The target is an EfeO-type cupredoxin-like domain-containing protein from an Actinomycetota bacterium. The site spans its N-terminal segment and neighbouring strands and loops, and the binder is a nanobody.

Target sequence: MSKLMGITIYMDINITDKGFQPNNIVIEPSEHVIWHNNDNRPHTVSASDGHSFDSAEIAPGTSFELDLRQKGIYGYYDRLNPELQGELSIENIPATD

Starting nanobody: QVQLVESGGGLVQAGGSLRLSCAASGSTSGLNYMGWYRQAPGKQRDFLAVIGRYGGKSYADSVKGRFTISRDNAKNTAYLQMNSLKVEDTAVYYCAASRGPDLDDLYWGQGTQVTVSS

All structures and outcomes here are computed, and none is confirmed by experiment. Residues are numbered sequentially along each chain, without an antibody numbering scheme. Each round modifies the baseline, the best design so far.

## Round 1: G56F

Q: What does G56F in CDR2 do?

A: It comes out far behind in the prediction. G56 grazes target I9, Y10 and M11, whereas the variant cannot be placed reliably. The ring probably lacks room.

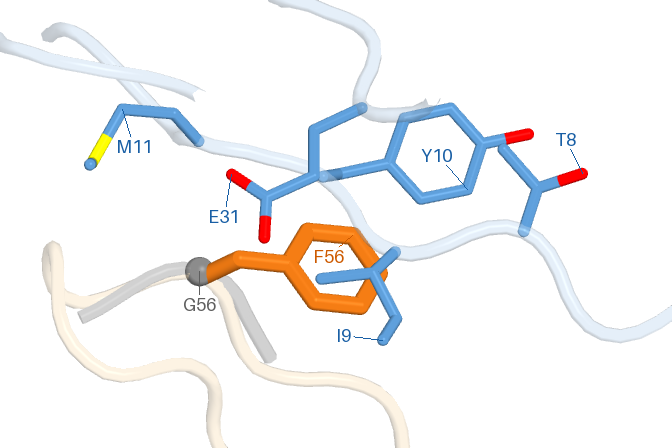
G56F overlaid on the earlier pose near target I9, Y10 and M11, with the old residue gray, the new orange and the target's blue. The close-ups each come from a single predicted structure, whose polar contacts are dashed; only those that persist from model to model count as bonds in the text.

## Round 2: G56N

Q: How does G56N compare?

A: The modelled interaction gets weaker. N56 rests against target I9 and M11 and hydrogen-bonds to E31, but the pose shifts. Binder N32 trades contact with target I93 for a bond to the P94 backbone, so accommodating asparagine may cost more than it gains.

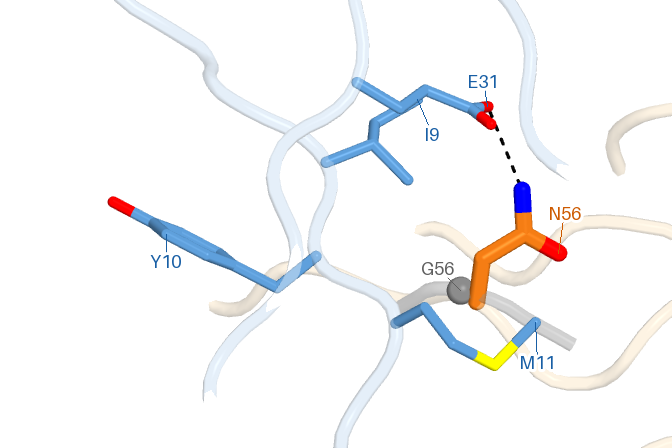
G56N beside target I9, M11 and E31.

## Round 3: S27Y, Y54I, K57D

Q: What follows from S27Y in CDR1 with Y54I and K57D in CDR2?

A: The design is predicted to bind far worse and has no dependable pose. In the baseline, S27 has no steady contact, Y54 lies against target V26, I27, E91 and I93, and K57 pairs backbones with target Y10. The CDR2 changes are the likelier culprits.

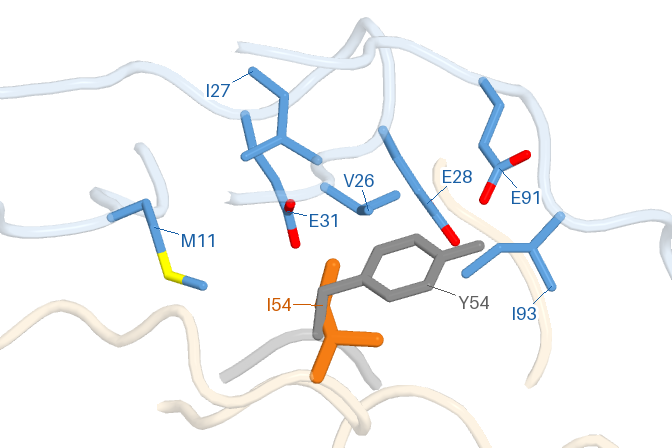
Y54I among target V26, I27, E91 and I93.

## Round 4: Y33W, R53A, D104N

Q: How do Y33W, R53A and D104N, one in each CDR, fare?

A: Binding is far less likely, by the model, and placement becomes uncertain. The changes put at risk Y33's hydrogen bonds to target E28 and E31, R53's contact with target I93, and D104's salt bridge to target K3. Their effects cannot be separated.

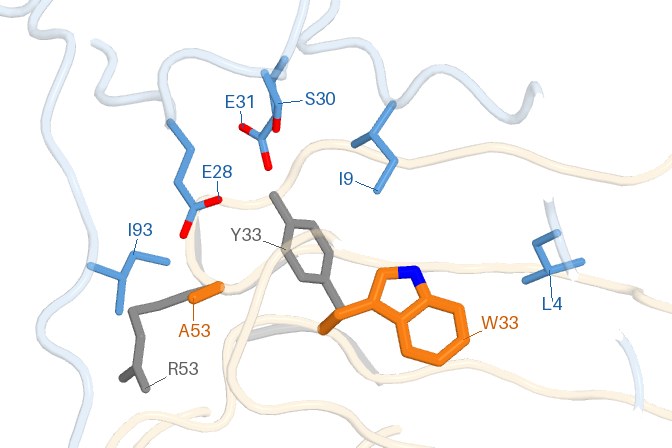
Y33W and R53A overlaid on the earlier pose near target E28, E31 and I93.

## Round 5: V50M, G55L, R99N

Q: What about V50M and G55L in CDR2 with R99N in CDR3?

A: They are predicted to diminish binding sharply, leaving no trustworthy pose. V50 sits against target I9, G55 skims target M11, and R99 has no regular partner. The larger CDR2 side chains may crowd the target strand.

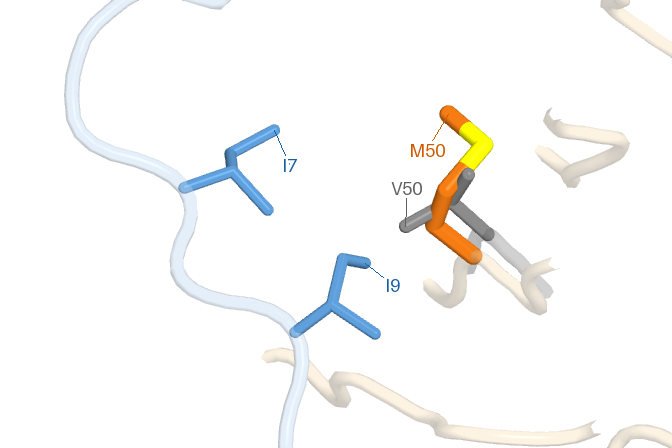
V50M beside target I7 and I9.

## Round 6: G56S

Q: What is the effect of G56S in CDR2?

A: It is predicted to boost binding and becomes the baseline. Where glycine only brushes the surface, S56 meets target M11 and hydrogen-bonds to E31. Asparagine also makes that bond, but the smaller serine seems to fit without displacing the binder.

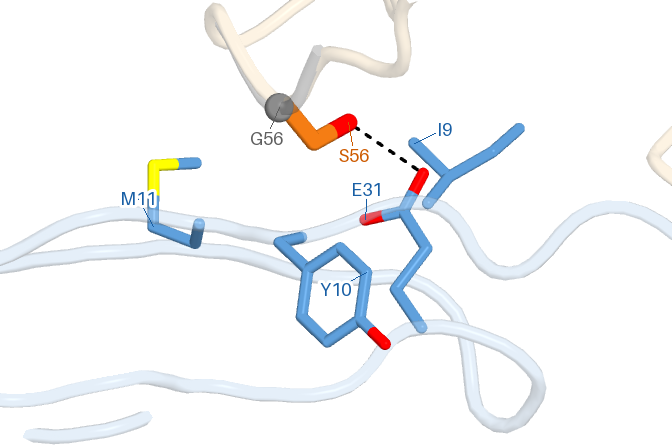
G56S beside target M11 and E31.

## Round 7: L106N

Q: What does L106N in CDR3 do?

A: Predicted binding stays about level, and the baseline stands. Neither leucine nor asparagine holds a target contact in this pose.

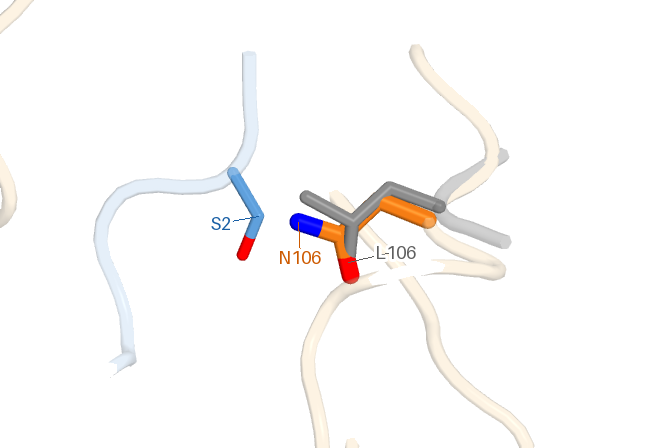
L106N with target S2.

## Round 8: G30V, Y33R, L106N

Q: What happens when G30V and Y33R in CDR1 accompany L106N?

A: The modelled interaction gets stronger, and all three enter the baseline. Y33 contacts target I9 and bonds to E31. In a shifted pose, R33 instead bonds to the backbone of target L4 and I7 and lies along L4, M5 and I9.

N106 now bonds to the target L4 backbone too, while V30 loses glycine's faint contact with target A95. Arginine's long reach and hydrogen-bond donors plausibly suit exposed carbonyls, though no single change can take the credit.

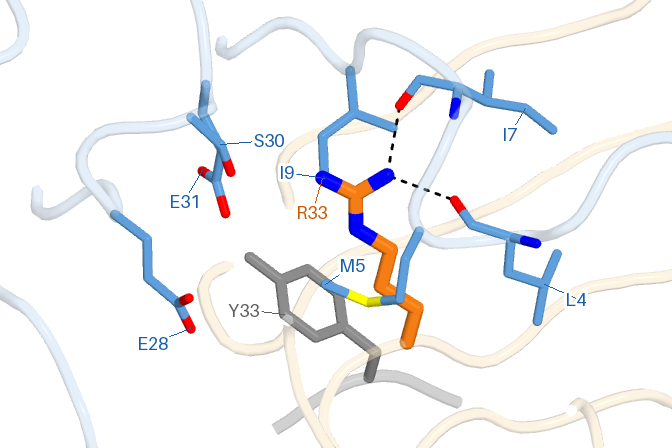
Y33R among target L4, M5, I7, I9 and E31.

## Round 9: R53Y, S56G, L103Q

Q: How do R53Y and S56G in CDR2 fare with L103Q in CDR3?

A: This set comes out ahead in the prediction and is carried forward. Y53 keeps arginine's contact with target I93 and adds P94, a suitable partner for an aromatic ring. Binder V30 and N32 also reach I93, and Y54 bonds to the target N92 backbone.

These gains may outweigh the lost bonds from S56 to target E31 and from N32 to target E28. Q103 gives up only a glancing contact with target M5.

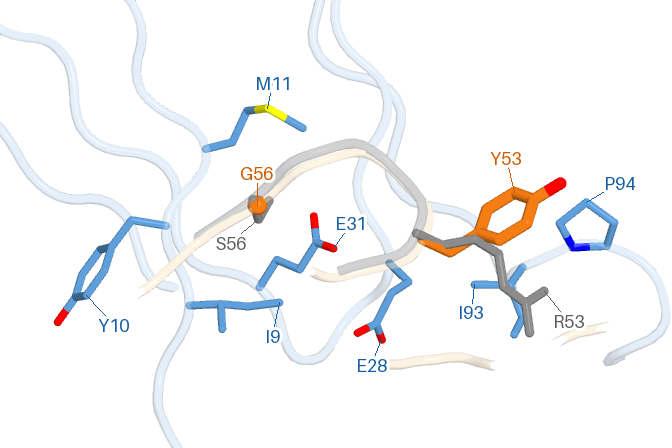
S56G and R53Y with target M11, E31, I93 and P94.

## Round 10: G52P, G55A, G100P

Q: What comes of G52P and G55A in CDR2 with G100P in CDR3?

A: The variant is far less likely to bind, by the model, and lacks a reliable pose. The glycines lightly touch the target: G52 at I9 and E31, G55 at M11, and G100 at M5. Replacing them may crowd the interface or restrict necessary loop shapes.

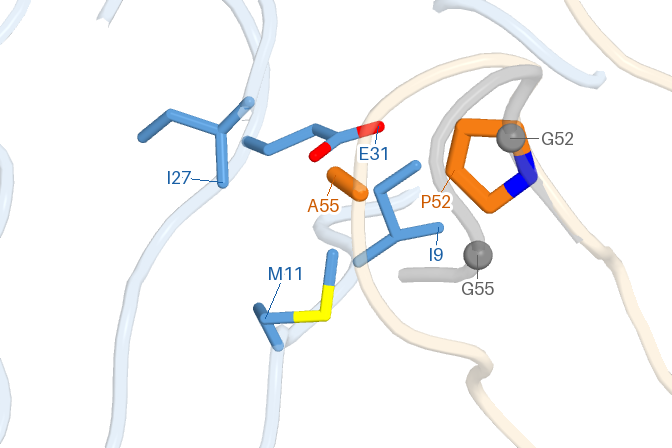
G52P and G55A overlaid on the earlier pose near target I9, M11 and E31.

## Round 11: R33Y, Y54S, G56A

Q: What do R33Y in CDR1 and Y54S and G56A in CDR2 do?

A: Predicted binding is much worse. Y33 and S54 both bond to target E31, but arginine's backbone bonds and the broad packing of Y54 disappear. Closer contact between A56 and target I9, Y10, M11 and E31 apparently cannot compensate.

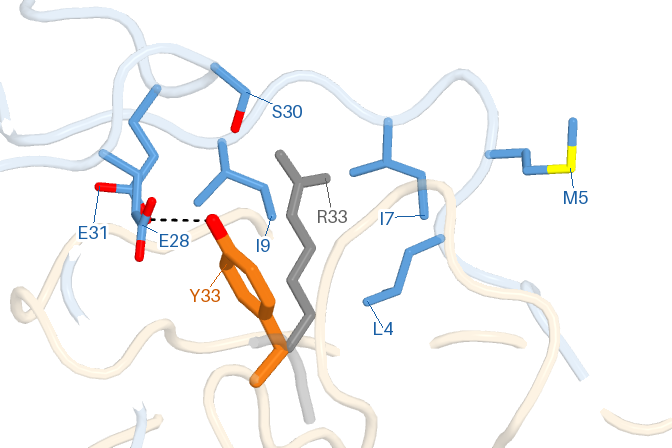
R33Y among target L4, I7, I9 and E31.

## Round 12: Y54D, G100S, D105A

Q: How does Y54D in CDR2 fare with G100S and D105A in CDR3?

A: The design falls far behind in the prediction, with its placement unresolved. G100 and D105 only skim target M5 and K3, respectively. The likelier problem is Y54D, which replaces a well-packed ring with a negative charge near target E28 and E91.

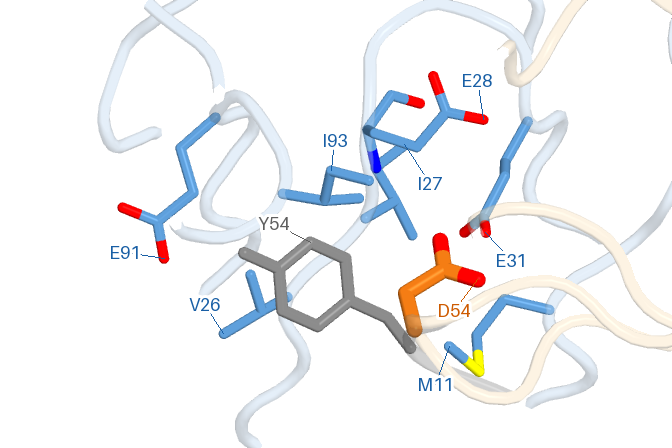
Y54D overlaid on the earlier pose near target V26, E28, E91 and I93.

## Round 13: S98L

Q: What happens with S98L in CDR3?

A: The modelled interaction gets much weaker, and no convincing pose emerges. S98 already sits against target M5, so there may be too little space for a branched leucine.

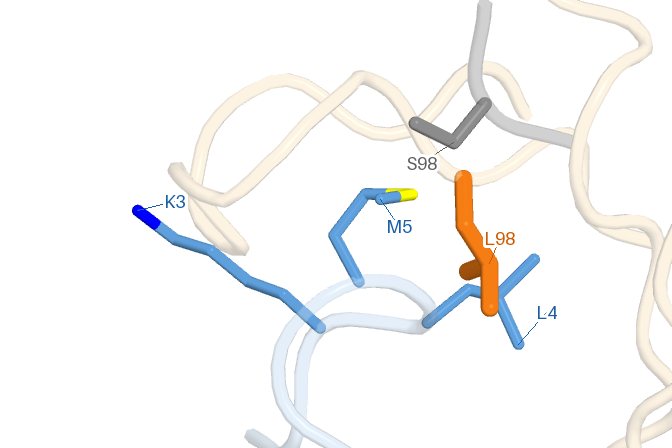
S98L beside target K3, L4 and M5.

## Round 14: Y54I

Q: What does Y54I in CDR2 do alone?

A: It is predicted to diminish binding greatly. I54 still meets target V26, I27, E28 and I93, but loses the E91 contact and the N92 backbone bond. Binder V30 and N32 also lose their hold on I93. Hydrophobicity alone seems unable to replace tyrosine's reach and hydroxyl.

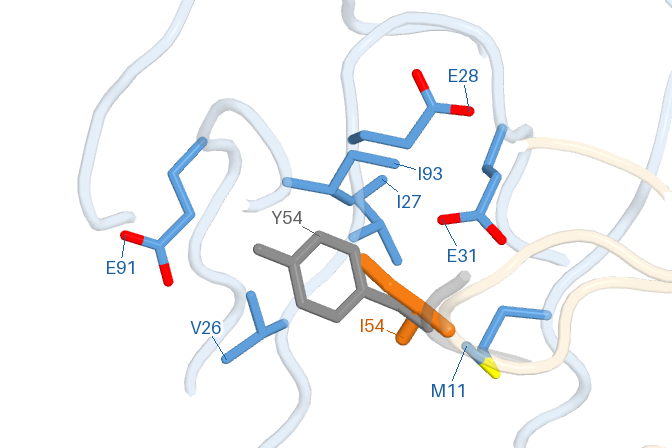
Y54I among target V26, I27, E28, E91 and I93.

## Round 15: V50A, Y53F, G56P

Q: How do V50A, Y53F and G56P, all in CDR2, compare?

A: They come out far behind in the prediction. A50 retains only a trace of valine's contact with target L4, I7 and I9, and F53 leaves target I93 and P94. P56 presses against target I9 and Y10, and the pose shifts. Lost packing and a stiffer loop could both contribute.

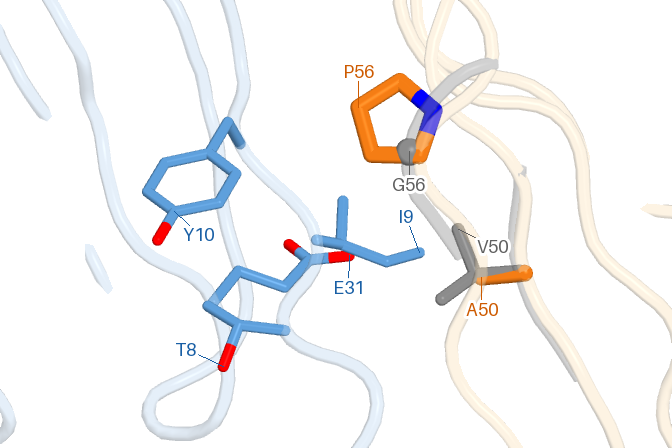
G56P and V50A near target I9 and Y10, with the old binder overlaid on the new pose.

## Round 16: G56N, D105A, N106D

Q: What results from G56N in CDR2 with D105A and N106D in CDR3?

A: The design is predicted to bind worse. N56 adds hydrogen bonds to target V26 and E31, D106 adds them to target S2 and K3, and position 105 stays peripheral. Meanwhile, binder Y37, R45 and Y54 lose interactions with target S2, M1 and I93, respectively, which may outweigh the new bonds.

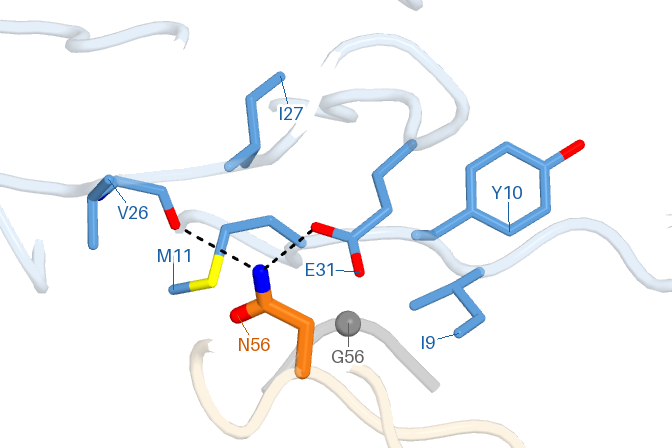
G56N beside target M11, V26 and E31.

## Round 17: V30R, N32Y, Y54R

Q: What about V30R and N32Y in CDR1 with Y54R in CDR2?

A: Binding becomes less likely, by the model. R30 exchanges target I93 for P94 and T96, and Y32 adds bonds to target E28 and S30. R54 keeps the bond to target N92 but loses tyrosine's packing against E28, E91 and I93, a possible source of the decline.

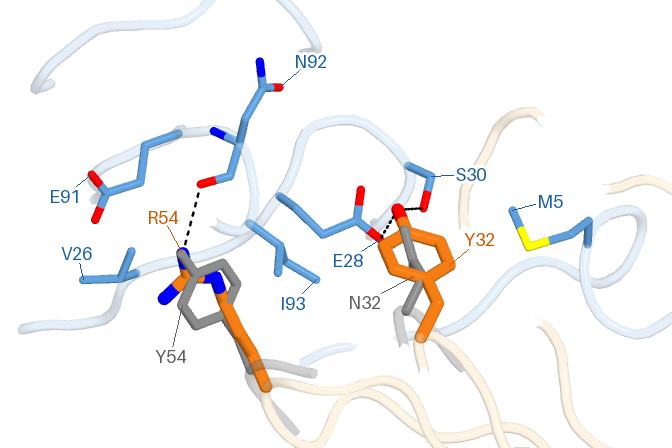
Y54R and N32Y with target M5, E28, S30, N92 and I93.

## The overall best design

The round 9 design comes out best and is predicted to bind far better than the start, with a confidently modelled interface. It carries G30V, Y33R, R53Y, L103Q and L106N, with position 56 back at glycine.

Final nanobody: QVQLVESGGGLVQAGGSLRLSCAASGSTSVLNRMGWYRQAPGKQRDFLAVIGYYGGKSYADSVKGRFTISRDNAKNTAYLQMNSLKVEDTAVYYCAASRGPDQDDNYWGQGTQVTVSS

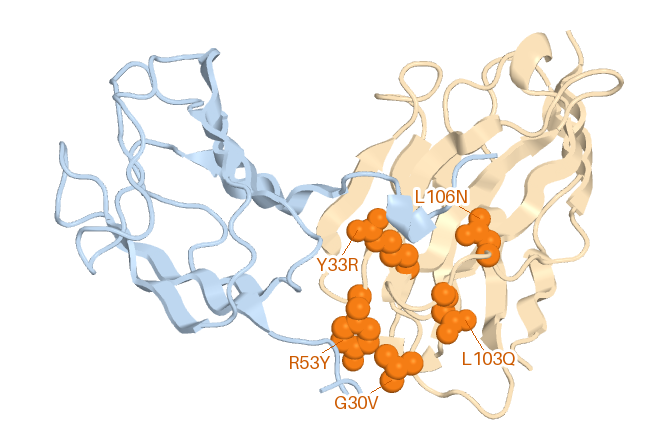
The final complex, with the target pale blue, the binder pale orange and side chains that differ from the start as orange spheres.

## What this target wants

The predictions favor tyrosine at binder position 54, covering the target patch around V26 and I93 while bonding to the N92 backbone. They also favor R33 and N106 bonding to the target's N-terminal backbone, and Y53 against target I93 and P94, though these succeed only within combined changes. Binder V50 supplies hydrophobic contact with target L4, I7 and I9, while K57 and S58 bond to the backbone of target Y10 and T8.

Small residues are preferred at binder positions 56 (glycine or serine) and 98 (serine). The predictions argue against bulk at either position, against replacing Y54 and, less certainly, against swapping loop glycines for proline. Extra hydrogen bonds do not reliably improve modelled binding when established packing is lost.